Mutating a nanobody against a Stygiolobus DUF2226 protein

The target was a DUF2226 domain-containing protein from Stygiolobus, or possibly one domain of it: MVELKNDERIFRFVMKFIELREKLGDNLIKVTLEENKNEIVVYVRDKVDFTIDSVKFKSIKEELKEKLTQINGVRKVIFEENKVKVFVDKIYPELFETVSVTVYEIGKEFGEEIEWEIEEIT

The starting binder was a 121-residue nanobody: QVQLVESGGGLVQAGGSLRLSCTASGYTDNIYLMAWYRQAPGKERELVAAIARQGITAYADSVKGRFTISRDNTKNTVSLQMDSLKPEDTAVYYCNAKQYDVVLGLTYDFWGQGTQVTVSS

The site was a helical face of the target running from Pro93 to Lys108, with Trp116 on a nearby strand. Its Phe96, Val101 and Tyr104 offered nonpolar surface among the charges of Glu97, Glu105 and Lys108. The nanobody reached it with all three CDR loops and some framework residues. Numbering is sequential along each chain and follows no antibody scheme. All structures and effects came from computational prediction, and no binding was measured.

1. The variant with Y32F, Y100W and T107A ranked worse than the starting design. In CDR3, Tyr100 had lain against target Val101, Tyr104 and Glu105, hydrogen bonding to the glutamate. Tryptophan reached target Lys108 but gave up that bond and the valine contact. In CDR1, Phe32 lacked tyrosine's contact with target Ser100, while binder residue 107 lost a marginal touch on target Val101. The mutations were dropped.

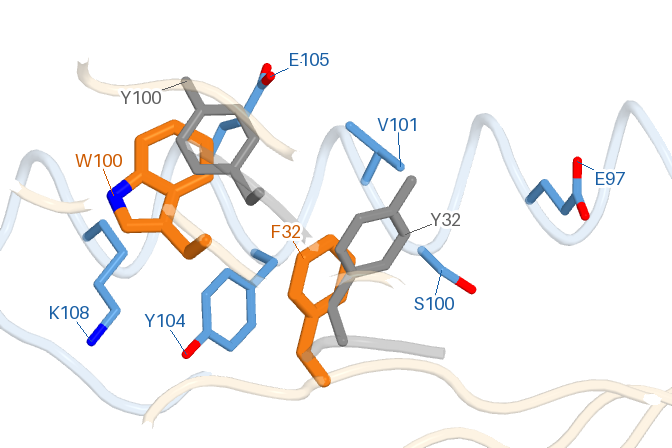
Y100W and Y32F are shown with old side chains in gray, new ones in orange, and target residues, including Val101, Tyr104 and Glu105, in blue. Only one of the repeated predictions is pictured each time, with dashes for its possible hydrogen bonds; the text follows the consensus of the predictions, so the two can differ.

2. With A52T, T57G and Y100F, predicted binding was far weaker, and the nanobody could not be placed reliably. Ala52 and Thr57 in CDR2 had only grazed target Phe96, the alanine also brushing Ser100 and Trp116. Phenylalanine lacks the hydroxyl that could bond to target Glu105, and glycine may have loosened CDR2, but the effects could not be separated.

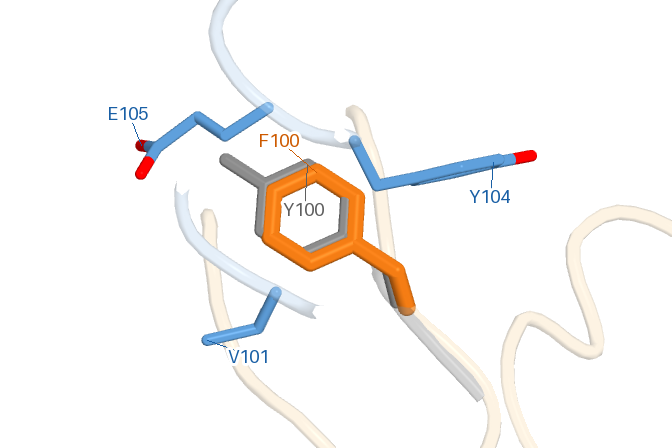
Y100F is shown beside target Val101, Tyr104 and Glu105.

3. Q54R alone gave a poorer predicted binder. Gln54 in CDR2 had hydrogen bonded to target Trp116 and the backbone of Ile114. Arginine instead formed salt bridges with target Glu113 and Glu115. Surface charge pairs compete with water, so these probably did not repay the lost hydrogen bonds.

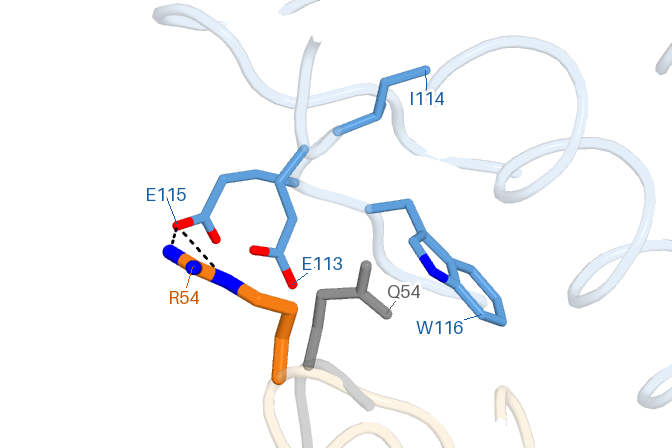
Q54R is shown with target Glu113, Ile114, Glu115 and Trp116.

4. Y32R, K98R and Y100R had a large negative predicted effect and left no dependable model of the complex. Both binder tyrosines had covered target Val101 and Tyr104, and Lys98 in CDR3 had formed a salt bridge with target Glu97. Arginine preserved the charge at 98 but was probably a poor substitute for the rings on nonpolar surface.

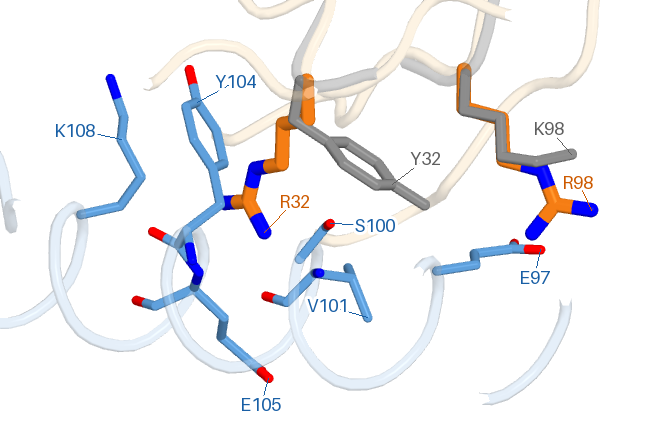
Y32R and K98R are overlaid on the earlier pose, near target Glu97, Val101 and Tyr104.

5. N30S left predicted binding about the same and was not kept. Asn30 in CDR1 had hydrogen bonded to target Tyr104 and Lys108. The shorter serine made neither bond but still rested on the tyrosine, suggesting that those bonds added little.

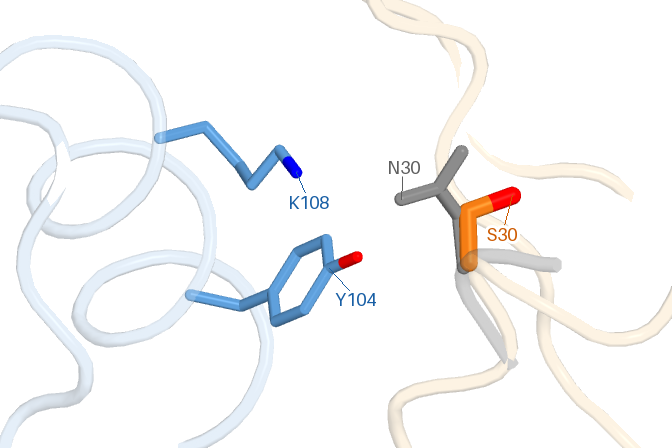
N30S is shown beside target Tyr104 and Lys108.

6. The combination of N30F, A52V and R53Q ranked far worse, with no trustworthy binding geometry. Binder Asn30 and Arg53, the latter in CDR2, had both touched target Tyr104. Added bulk at 30 or 52 may have crowded the interface, though no single mutation could be blamed.

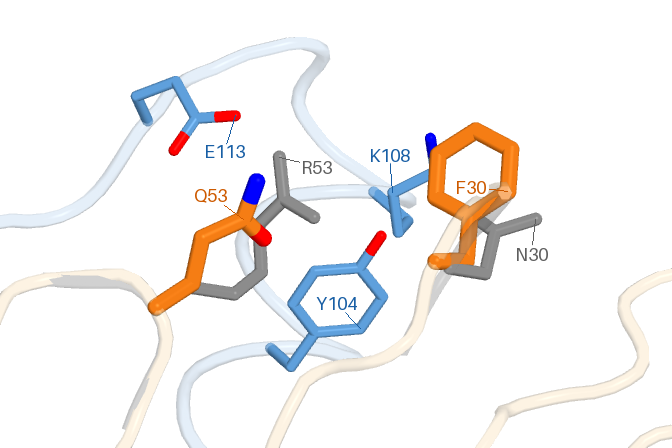
N30F and R53Q are overlaid on the earlier pose, near target Tyr104, Lys108 and Glu113.

7. A variant carrying N30L, R53K and Y100N was predicted to bind far more weakly, and its placement was uncertain. All three original residues had leaned on target Tyr104, one from each CDR. Changing them together may have dismantled the packing around that ring.

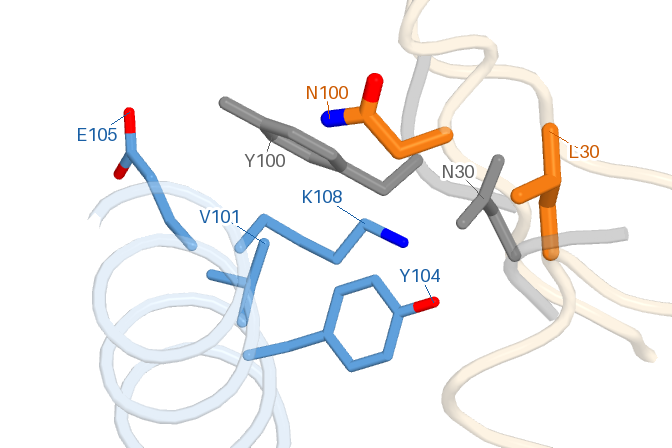
Y100N and N30L are overlaid on the earlier pose, near target Tyr104, Glu105 and Lys108.

8. Y32R, R53K and T57S produced a much poorer predicted binder whose new contacts could not be read reliably. The two CDR2 mutations were chemically conservative. Y32R put a charge where a ring had met target Ser100, Val101 and Tyr104, making it a plausible but unproven cause.

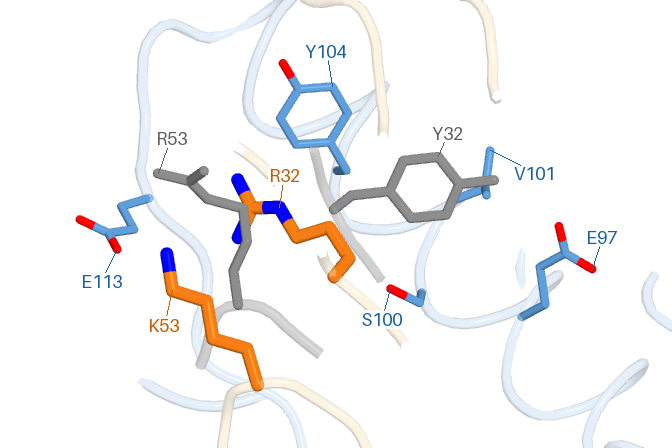
Y32R and R53K are shown near target Ser100, Val101 and Tyr104.

9. For I56F alone, the predicted effect was strongly negative, and no convincing complex emerged. Ile56 in CDR2 had sat against target Phe96 and Trp116. Phenylalanine is also hydrophobic, so the likely problem was shape: a large, rigid ring may not have fitted beside the target's aromatic side chains.

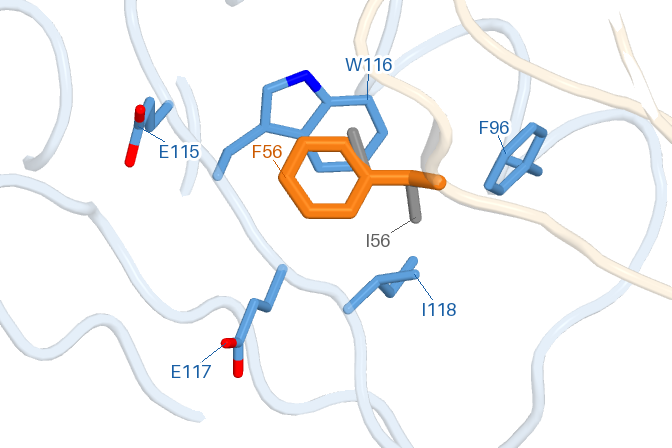
I56F is overlaid on the earlier pose, near target Phe96, Trp116 and Ile118.

10. Predicted binding was much weaker with Y32K, Q54Y and K98R, and the nanobody's orientation was unresolved. The mutations replaced the ring on target Val101 and Tyr104, the amide bonded to target Ile114 and Trp116, and the partner of target Glu97. Any of these changes could have contributed.

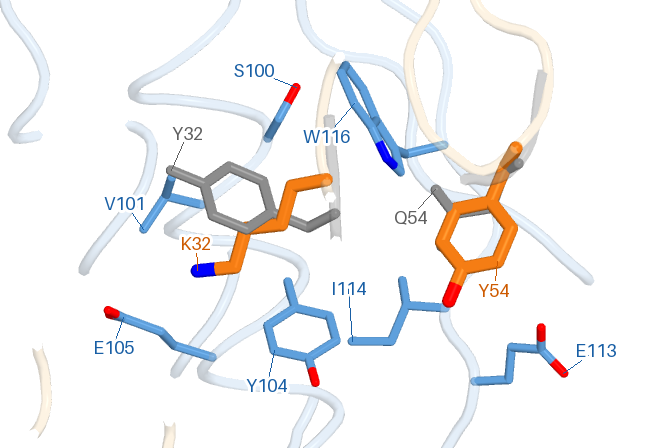
Y32K and Q54Y are shown near target Val101, Tyr104, Ile114 and Trp116.

11. Y32W, A52L and Y100G ranked far worse and yielded no credible arrangement of the two proteins. Glycine removed the side chain that had spanned target Val101, Tyr104 and Glu105, while the other mutations added bulk. The result may have been a gap in one place and crowding in another.

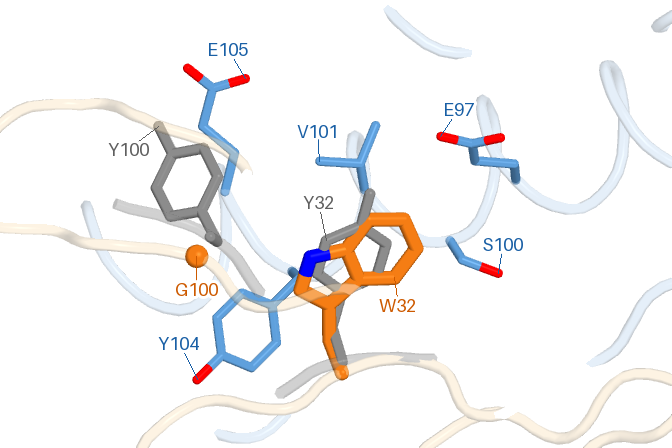
Y32W and Y100G are overlaid on the earlier pose, near target Val101, Tyr104 and Glu105.

12. With Y32R, L33F and Y100F, the nanobody was a far poorer predicted binder, again without a reliable placement. Leu33 in CDR1 had fitted against target Phe96 and Glu97, where a ring may have been too large. Losing the ring at binder position 32 or the hydroxyl at 100 could also have mattered. The starting nanobody remained the best design so far.

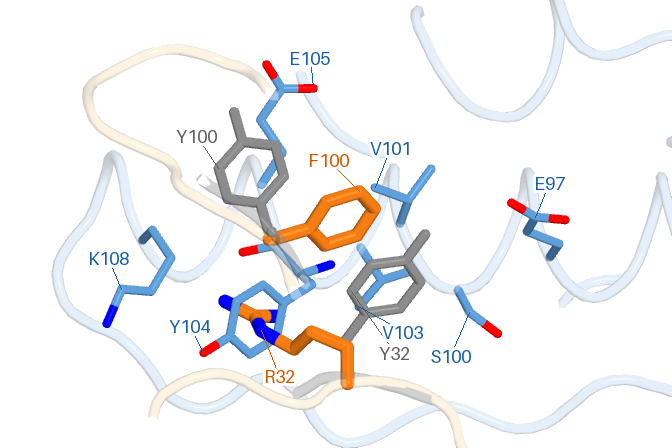
Y100F and Y32R are overlaid on the earlier pose, near target Val101, Tyr104 and Glu105.

13. Y32F on its own was predicted to bind more tightly and became the best design so far. Phe32 stayed on target Val101 and Tyr104, while binder Leu33 took over the contact with target Ser100. Framework Leu47 reached target Glu94 and Glu97, although binder Gln54 lost its bond to target Trp116. The ring apparently did the useful work without a hydroxyl. This suggested that the setback in variant 1 involved Y100W, T107A or both.

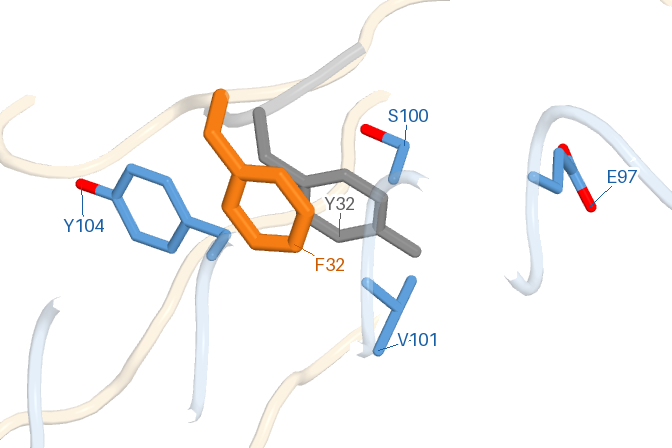
Y32F is shown beside target Glu97, Ser100, Val101 and Tyr104.

14. Adding R53L, I56P and A58L, all in CDR2, had a positive predicted effect, and they were carried forward with Y32F. Leu53 kept the contact with target Tyr104 without a charge, and Pro56 kept those with target Phe96 and Trp116. Ala58 had touched target Pro93 and Phe96, and the longer leucine extended to Ile91 as well. Binder Ala52 settled against target Trp116, while framework Tyr37 lost a hydrogen bond to target Glu97. Fuller nonpolar packing probably explained the gain, but the credit belonged to the set.

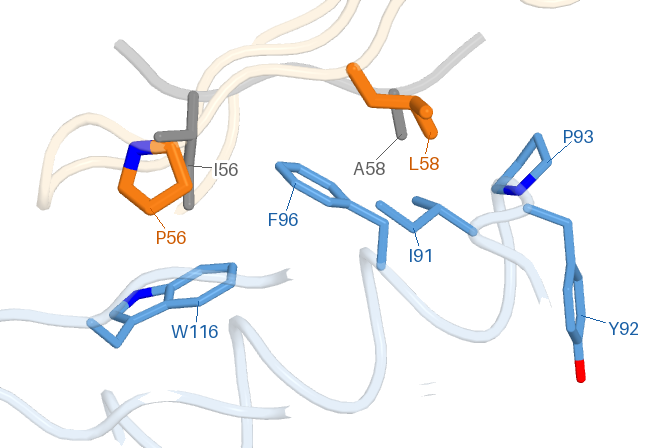
A58L and I56P are shown near target Ile91, Pro93, Phe96 and Trp116.

15. N30L, F32I and L33R ranked far worse than the best design so far. Leu30 could not retain the hydrogen bonds to target Tyr104 and Lys108, and Ile32 no longer reached target Ser100 or Val101. Arg33 formed a salt bridge with target Glu97, but both it and binder Ala50 lost contact with target Phe96. As in variant 3, a new charge pair apparently did not offset the losses.

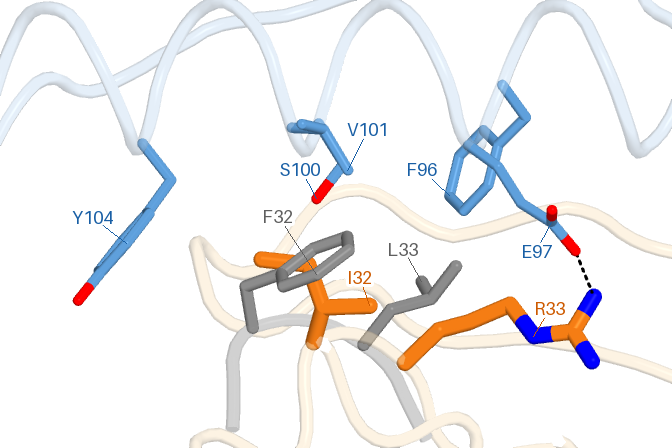
F32I and L33R are shown near target Phe96, Glu97, Val101 and Tyr104.

16. F32M, A52G and Y100F made predicted binding far weaker. Met32 touched the same target residues as phenylalanine, but Gly52 gave up target Phe96 and Trp116, and binder Gln54 also lost its hold on that tryptophan. Phe100 kept its packing without the hydrogen bond to target Glu105. Groups as small as a methyl or a hydroxyl may therefore have mattered, as may the ring at 32.

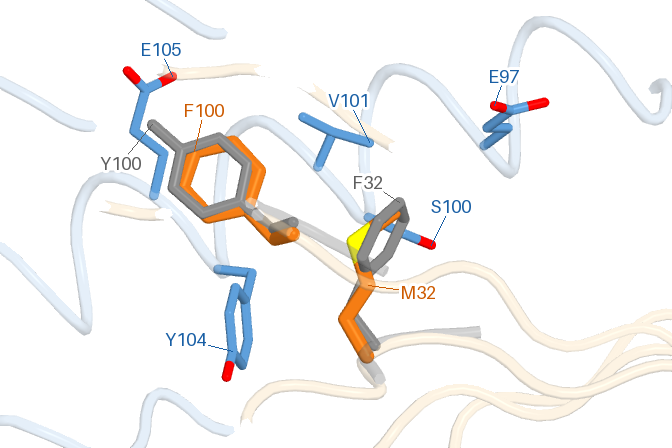
Y100F and F32M are shown near target Ser100, Val101, Tyr104 and Glu105.

17. The variant with F32P, P56I and L58I was predicted to bind much more weakly. Pro32 touched only target Tyr104, and nearby binder Asn30 traded its earlier hydrogen bonds for one from its backbone, suggesting a shift in CDR1. Ile58 lost target Pro93, while the restored Ile56 met the same residues as proline. A new salt bridge from binder Asp29 to target Lys108 did not rescue the variant.

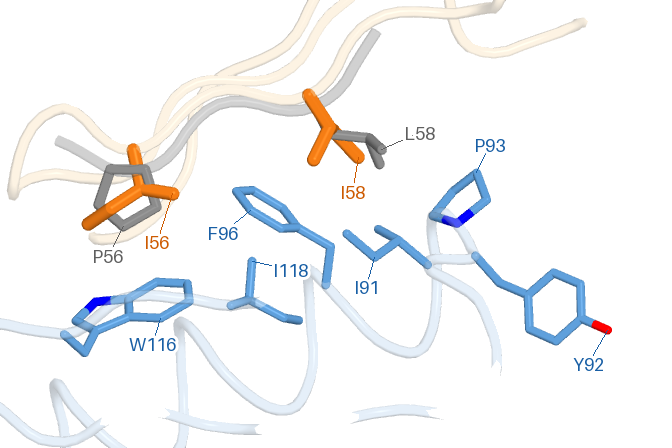
L58I and P56I are shown near target Ile91, Pro93, Phe96 and Trp116.

18. Together, F32Y, A52S and L106G had a roughly neutral predicted effect and were not kept. Tyr32 matched the contacts of phenylalanine, Ser52 kept target Trp116 but lost Phe96, and residue 106 in CDR3 had no lasting contact before or after. The contacts did not explain why restoring the hydroxyl at 32 was tolerated in this combination.

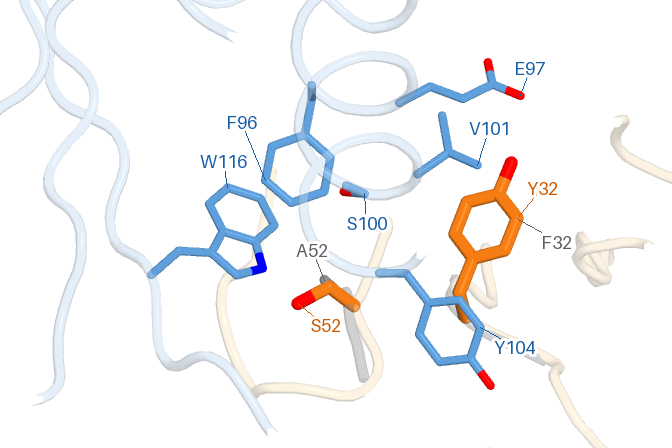
F32Y and A52S are shown near target Phe96, Val101, Tyr104 and Trp116.

The best design overall was variant 14, which carried Y32F, R53L, I56P and A58L. It was a far better predicted binder than the start, with a confidently modelled interface.

Its sequence was: QVQLVESGGGLVQAGGSLRLSCTASGYTDNIFLMAWYRQAPGKERELVAAIALQGPTLYADSVKGRFTISRDNTKNTVSLQMDSLKPEDTAVYYCNAKQYDVVLGLTYDFWGQGTQVTVSS

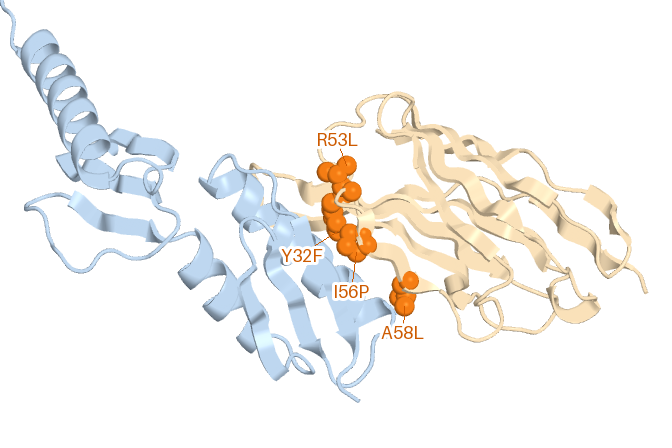
The final complex is shown with the target in pale blue, the binder in pale orange and the mutated side chains as orange spheres.

The predictions favored a binder that covered two nonpolar patches on the target. At target Val101 and Tyr104, they preferred aromatic rings at binder positions 32 and 100: phenylalanine at 32, with tyrosine tolerated, and tyrosine at 100, which also hydrogen bonded to target Glu105. Leu53 added packing there. Around target Phe96 and Trp116, they favored compact binder residues, Ala50, Ala52 and Pro56, alongside Leu33 and Leu58. Among the binder's polar residues, glutamine was preferred to arginine at 54, while the hydrogen bonds of Asn30 seemed dispensable. Lys98 paired with target Glu97 but was never tested alone.

The clearest things to avoid were phenylalanine at binder position 56 and arginine at 54. Charged or nonaromatic residues at 32, residues larger than serine at 52, and replacements of Tyr100 appeared only in poorer predicted binders, though always alongside other mutations. The predictions favored preserving and extending well-fitted packing over trading existing contacts for new salt bridges.